Changing a nanobody against a TfoX N-terminal domain-containing protein

The target was a TfoX N-terminal domain-containing protein from Chloroflexota: MPEMPKFTKSSAEVVERFRAALDRHAAPDLVLKPMFGYQCAWINGNMATGLFADEWWVRVSEPDRDALLALPGAHPFEPMPGRSMGRYVVLPPDVAAGTADLDAWLTKAFEFTRSMPPKVK

The starting nanobody, numbered sequentially rather than by an antibody scheme, was: EVQLVESGGGLVQPGGSLRLSCAASGYTKKILSMGWYRQAPGKGREFVAAIRKDGKTIYADSVKGRFTISRDNSKNTVYLQMNSLRAEDTAVYYCAAAEKLSAKGRYWGQGTQVTVSS

Co-folded model of the target and the binder:
Amino acid sequence: MPEMPKFTKSSAEVVERFRAALDRHAAPDLVLKPMFGYQCAWINGNMATGLFADEWWVRVSEPDRDALLALPGAHPFEPMPGRSMGRYVVLPPDVAAGTADLDAWLTKAFEFTRSMPPKVK
Amino acid sequence: EVQLVESGGGLVQPGGSLRLSCAASGYTKKILSMGWYRQAPGKGREFVAAIRKDGKTIYADSVKGRFTISRDNSKNTVYLQMNSLRAEDTAVYYCAAAEKLSAKGRYWGQGTQVTVSS
Repeated sequence: MPEMPKFTKSSAEVVERFRAALDRHAAPDLVLKPMFGYQCAWINGNMATGLFADEWWVRVSEPDRDALLALPGAHPFEPMPGRSMGRYVVLPPDVAAGTADLDAWLTKAFEFTRSMPPKVK
Repeated sequence: EVQLVESGGGLVQPGGSLRLSCAASGYTKKILSMGWYRQAPGKGREFVAAIRKDGKTIYADSVKGRFTISRDNSKNTVYLQMNSLRAEDTAVYYCAAAEKLSAKGRYWGQGTQVTVSS
């Protein structure tokens, strides 16, 4: 049986930055709802972006995933060691710390997530 | 408490235009965003456009270049100008508003029918 991942809290700084970014992208379908104690943004029941410890991941289309993974510092999101989650990519730290590049990737994540079939709950 | 009332729906031919209005009343000063959603028969509700309190707009890809969302702050009213209408735009259009990012403080109108048919 795989071990459960260690629960490490996100820093207050990254939480503040995450919430400020969601305010910049506010729309009636964008909902902040924590997942396993981490900040997570949802559209129509689908996860779009979130935190896992101090890492900031986004869910994007396959072409955008490929483009993002080509950047230094990006990597697949692996909440369980050795098990990546498909189209989920951890942003490079310098992108996550910025504003313009961060907002561009968040726009792509929200566009992709809005294109997905809605999920109940 | 916020109440939303849509108007401006109707029957229009392909290529035509309609302007939807959504009047917000009640305690509106905390609204962060308003938007339009639509639901075609047998389908789920889908995003059309949103406008934030700072004026920034967001559009679904299927309507970019054809639809324009705008707001008249003096009347607490949001508009959706729909041009170059197509049959696939046929749906009930719902206005929505949100006071915050959590699930609470969200409001929906009762909808207005838009039918695009020859």

Every structure and outcome here was predicted by computation, and none was measured in an assay.

What G35I, A97M and R106L did, basically, was reduce predicted binding sharply. The binder's R106, in CDR3, had hydrogen-bonded to the backbone of target loop residues P28 and L30, which a leucine side chain cannot do. Its G35 and A97 had only grazed the target's P28, so larger residues may also have crowded that proline. The design could not be placed reliably on the target, and no single change could be blamed.

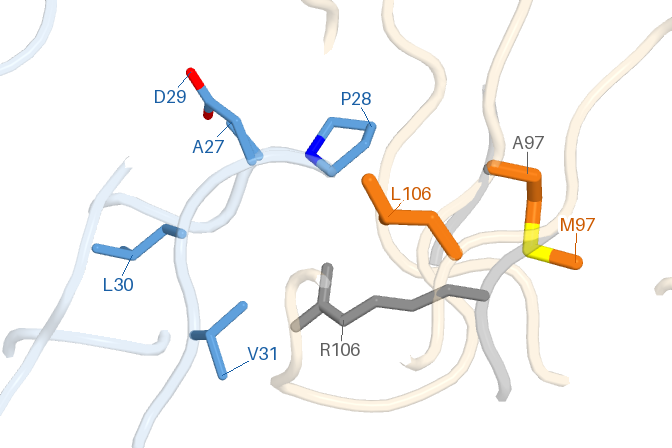
R106L and A97M laid onto the earlier pose, with old side chains gray, new ones orange, and target residues A27 to V31 blue. In every panel, a dashed line is a polar contact in that particular model; the text follows the consensus of the predictions, so the two can differ.

With R52L, L101I and S102P, the binder was predicted to be far looser than the running best, still the starting design. In CDR2, R52 had hydrogen-bonded to the backbone of the target's R24. In CDR3, L101 had rested against target residues L22, D23 and A26 and shared a backbone hydrogen bond with the target's L32. A proline next door may have distorted that pairing, but no dependable complex emerged to show it.

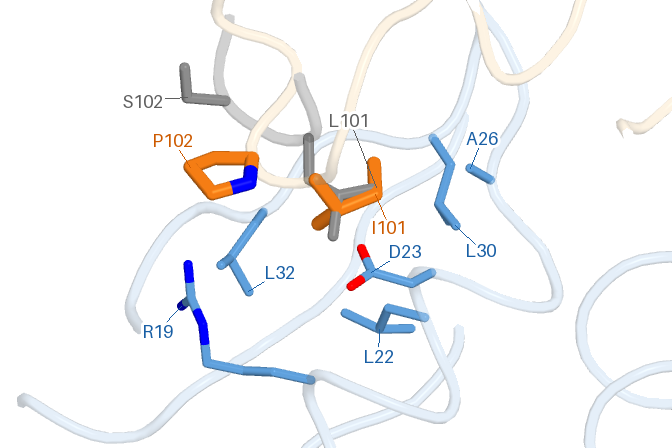
L101I and S102P, with target residues L22, D23, A26 and L32.

The expected effect of S33Y, R52W and R106F was that binding became much weaker. The small S33, in CDR1, had sat against the target's A27, and both arginines had donated hydrogen bonds to the target backbone. Aromatic rings probably added too much bulk while giving up those bonds, although the new arrangement remained uncertain.

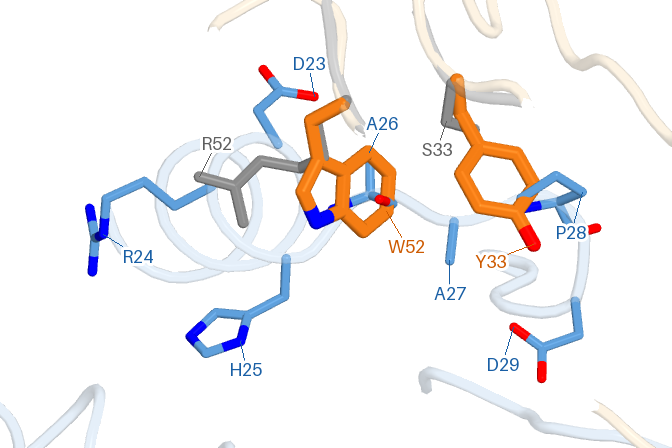
R52W and S33Y laid onto the earlier pose, with target residues D23 to D29.

The design with R52D, A98S and L101V, modelled in complex with the target, was seemingly a far weaker binder. It had no trustworthy placement, but the old contacts suggested possible costs. Aspartate brought a negative charge near the target's D23, serine put a polar group where A98 had met the target's P28, and valine shortened the CDR3 side chain that had reached the target's L22.

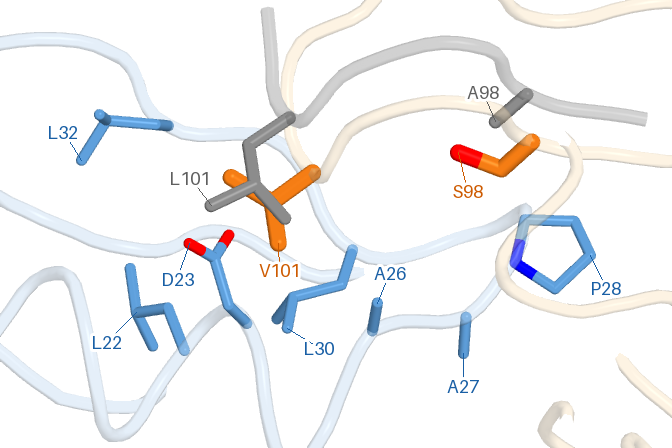
L101V and A98S, with target residues L22, A26, P28 and L32.

What A96S did on its own was cut predicted binding severely. The methyl group of this binder alanine had lain against the target's P28, and with serine no convincing complex formed. A hydroxyl is costly to bury without a hydrogen-bond partner, so this spot beside the proline ring probably needed to stay nonpolar.

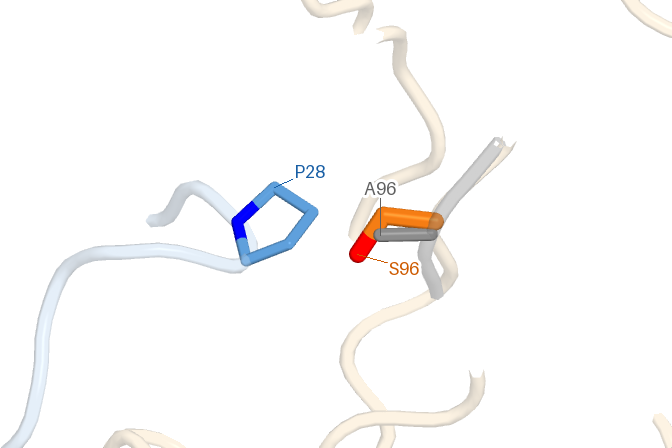
A96S laid onto the earlier pose, with the target's P28.

For S33I, K56R and L101I, the computed outcome was a binder tighter than the running best. Where serine had touched the target's A27, I33 spread across A26, A27 and P28, a nonpolar stretch suited to a branched hydrocarbon. The binder's K56 had lacked a steady partner, whereas R56 formed a salt bridge with the target's D23. I101 lost the backbone bond in this model but lay against target residues L22, A26, L30, V31 and L32.

Elsewhere, the binder's R52 left the target's R24 for a salt bridge with D23, its I58 met the target's H25, and its K64 lost a salt bridge to the target's E111. The gain could not be divided among the three changes, and all were carried forward in the new running best.

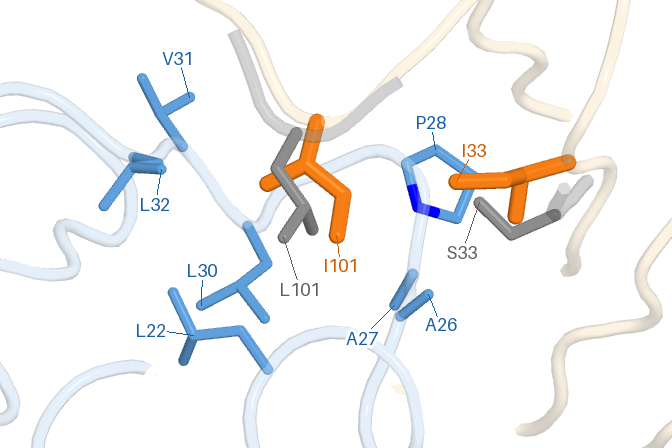
L101I and S33I, with target residues L22, A26, A27, P28 and L30 to L32.

The predicted effect of A50W was that binding became far weaker. This CDR2 alanine had fitted against the target's A27. An indole ring probably could not enter a space that a methyl group had filled, and the design found no reliable position on the target.

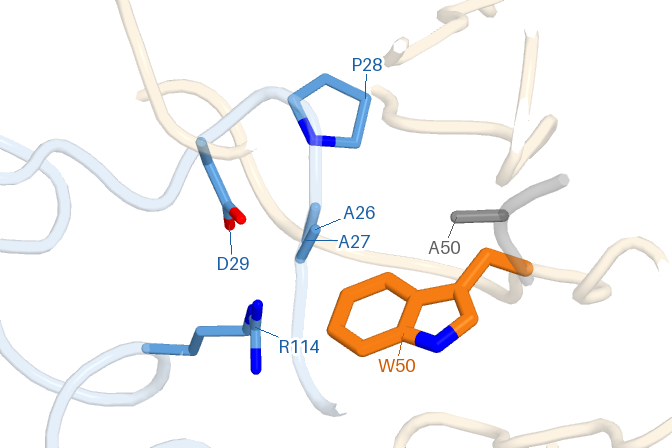
A50W, with target residues A26 to D29 and R114.

Modelled with the target, the design carrying I33Y, A96M and R106W appeared to bind much more weakly. The binder's I33 and A96 had both touched the target's P28, and its R106 had leaned on the target's V31. Enlarging all three may have left the target loop too little room, though the resulting structure was too uncertain to tell.

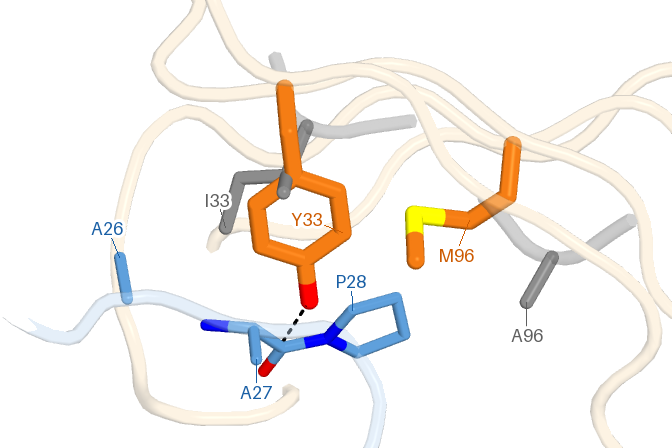
I33Y and A96M, with target residues A26, A27 and P28.

What L32D, R52L and I58N did together was boost predicted binding. In CDR2, N58 kept isoleucine's contact with the target's H25 and added hydrogen bonds to the backbone of H25 and A26, a role that suits a small amide. L52 gave up arginine's salt bridge and hydrogen bond to the target's D23 and only brushed A26. Binder position 32 had no lasting contact before or after.

The binder's A50 and I101 also lost touch with the target's A27 and A26, respectively. The new hydrogen bonds plausibly outweighed these losses, but I58N was never tried alone. This design became the running best.

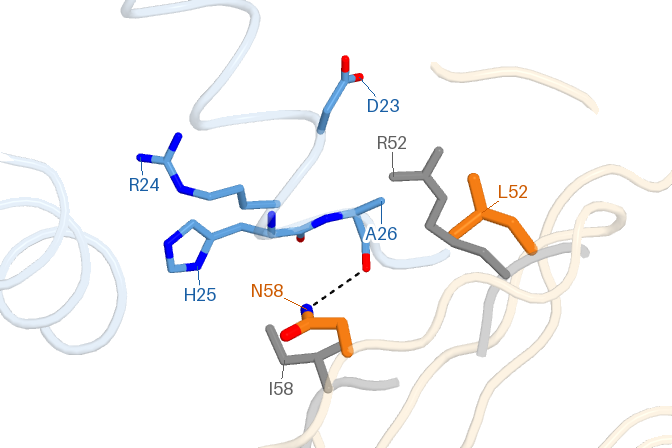
I58N and R52L, with target residues D23 to A26.

With A98V, the binder was predicted to be on par with the running best. Valine met the target's P28 as alanine had, while the binder's A50 regained the target's A27 and its Y37 lost the target's R114. Position 98 apparently tolerated a little more nonpolar bulk without profiting from it, and the change was not kept.

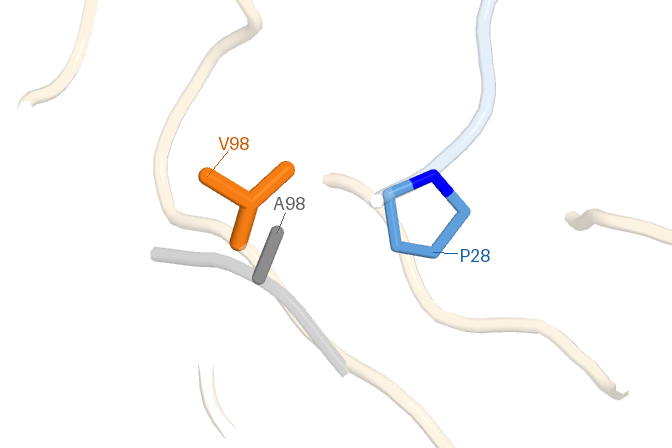
A98V, with the target's P28.

The expected effect of I33K, M34G and R56I was weaker binding. K33 still reached the target's P28 but no longer covered A26 and A27, which suggested that a flexible, charged side chain fitted this nonpolar stretch less well. Binder position 34 skimmed the target's P28 either way, and I56 lost what had by then become a faint contact with the target's D23.

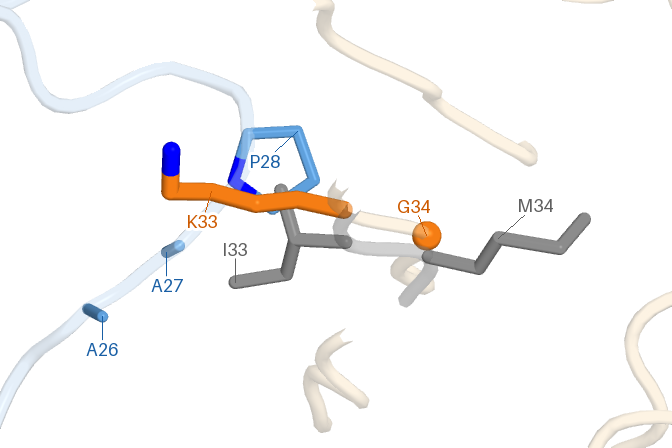
I33K and M34G, with target residues A26, A27 and P28.

The design with G35L, I101Y and R106T was, as modelled, a much weaker binder, with no credible fit to the target. Threonine was probably too short to reproduce arginine's hydrogen bonds to the backbone of the target's P28 and L30. Leucine added bulk near that proline, and tyrosine may have upset the backbone pairing between binder position 101 and the target's L32.

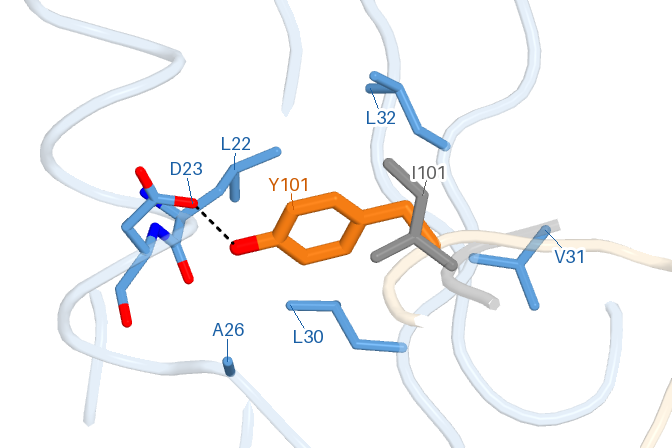
I101Y, with target residues L22, A26 and L30 to L32.

What A103V did, in essence, was leave predicted binding as it was. This CDR3 alanine had hardly reached the target's V31, whereas valine rested against both V31 and K33. The added contact brought no evident benefit, perhaps because it lay at the rim of the interface, and alanine was retained.

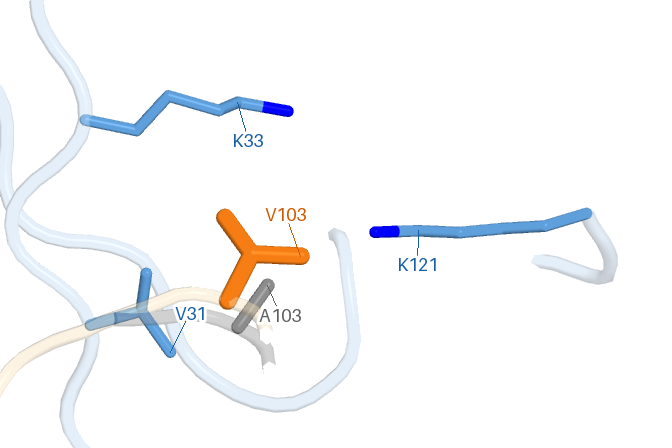
A103V, with target residues V31, K33 and K121.

For L52F, the computed result was a binder looser than the running best. Phenylalanine made fuller contact with the target's A26 than leucine had, and the binder's N58 gained a hydrogen bond to the backbone of the target's R24. These contacts did not explain the decline. Leucine stayed.

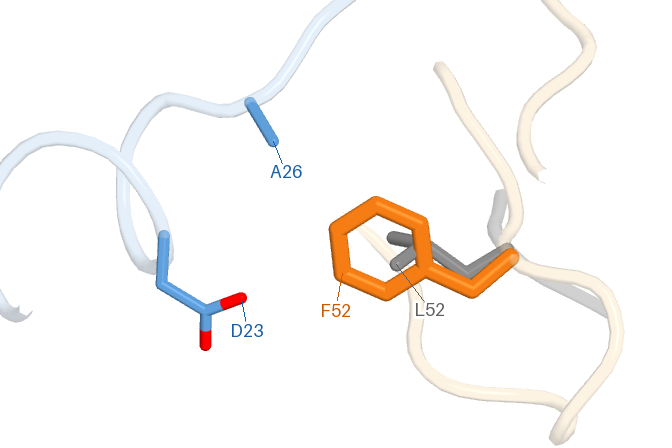
L52F, with target residues D23 and A26.

The predicted effect of I33V, A96V and A98R was that binding weakened greatly. All three binder positions had pressed against the target's P28, and the altered design could not be positioned with confidence. Trimming one side chain while enlarging the others, one of them with a charge, probably spoiled the fit around the proline.

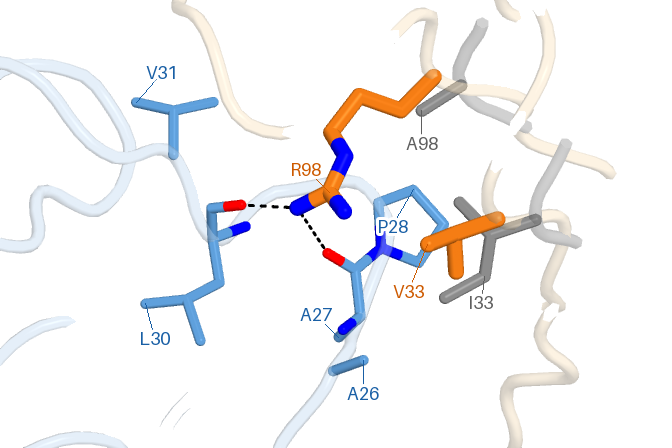
I33V and A98R, with target residues A26 to P28, L30 and V31.

The K104P design, modelled in complex with the target, was seemingly a stronger binder. Neither lysine nor proline at this CDR3 position made steady contact with the target, so contacts did not account for the gain. Proline restricts the backbone and may have steadied the binder loop carrying I101 and R106. The change was carried into the running best.

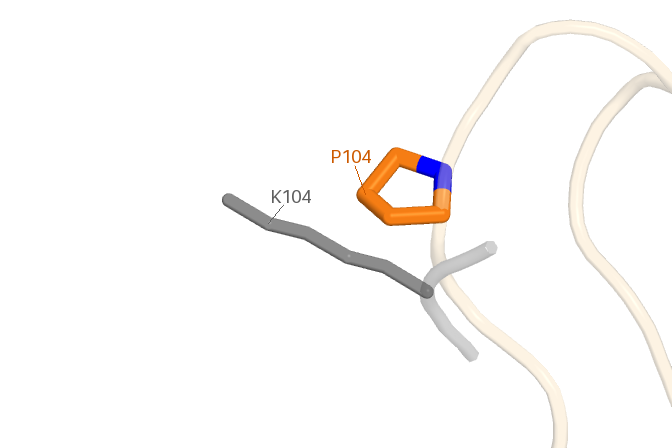
K104P, with no target residue near enough to be drawn.

What G35S did was reduce predicted binding steeply. This CDR1 glycine had lain just within reach of the target's P28, but with serine the binder shifted and that contact vanished. The binder's I33 lost the target's A27 and P28, and its Y37 moved off P28 to touch A27 and hydrogen-bond to the target's R114. Its L52 met the target's R24. Glycine's value apparently lay in the space it left for the proline.

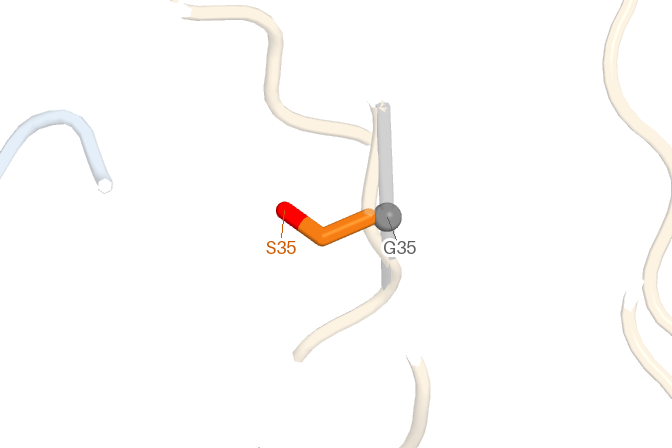
G35S, with the old binder laid onto the new pose and no target residue near enough to be drawn.

With G35Q, the binder was expected to be far looser than the running best. Glutamine put a long polar side chain where glycine had left room beside the target's P28, and no dependable complex was found. Crowding would fit this result, as well as those with serine, isoleucine and leucine at this position.

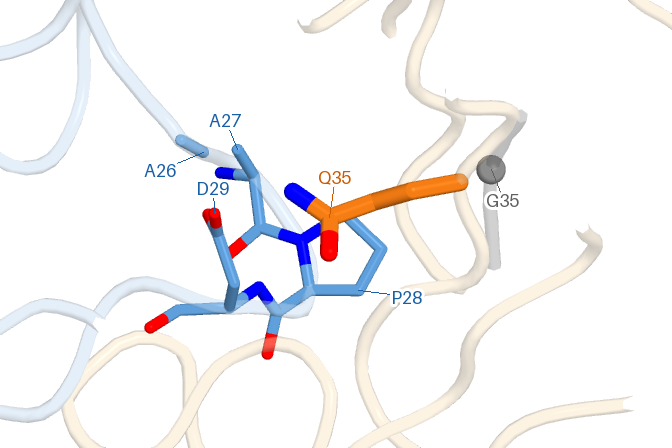
G35Q laid onto the earlier pose, with target residues A26 to D29.

The best design overall carried L32D, S33I, R52L, K56R, I58N, L101I and K104P. It was predicted to bind far better than the starting design, although confidence in its modelled interface was only moderate.

Its sequence was: EVQLVESGGGLVQPGGSLRLSCAASGYTKKIDIMGWYRQAPGKGREFVAAILKDGRTNYADSVKGRFTISRDNSKNTVYLQMNSLRAEDTAVYYCAAAEKISAPGRYWGQGTQVTVSS

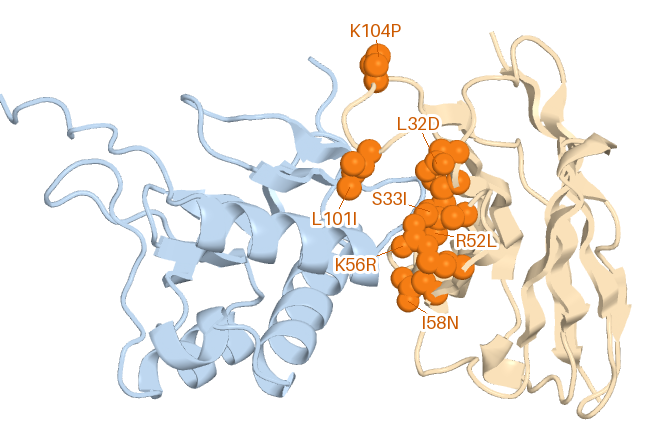
The whole final complex, with the target pale blue, the binder pale orange, and side chains that differ from the start as orange spheres.

The predictions favored a binder that enclosed the target's P28 with closely fitted nonpolar residues: isoleucine at binder position 33, alanine at 96, and alanine or valine at 98, with glycine at 35 apparently leaving room. Framework aromatics, never varied, completed this surface. Y37 touched the target's P28 and hydrogen-bonded to D29, F47 met the target's A27 and R114, and W108 lay against the target's D29.

Around that core, the favored binder used I101 to cover the target's L22, L30, V31 and L32 and to pair with the backbone of L32. Its N58 and R106 hydrogen-bonded to the target loop's backbone, and its R56 formed a salt bridge with the target's D23, though none of these four was tested alone. Proline was favored at binder position 104 despite making no steady contact. The predictions argued against a side chain at binder position 35, a polar one at 96, tryptophan at 50 and phenylalanine at 52 and, less directly, against replacing R106 or adding bulk or charge around the target's P28.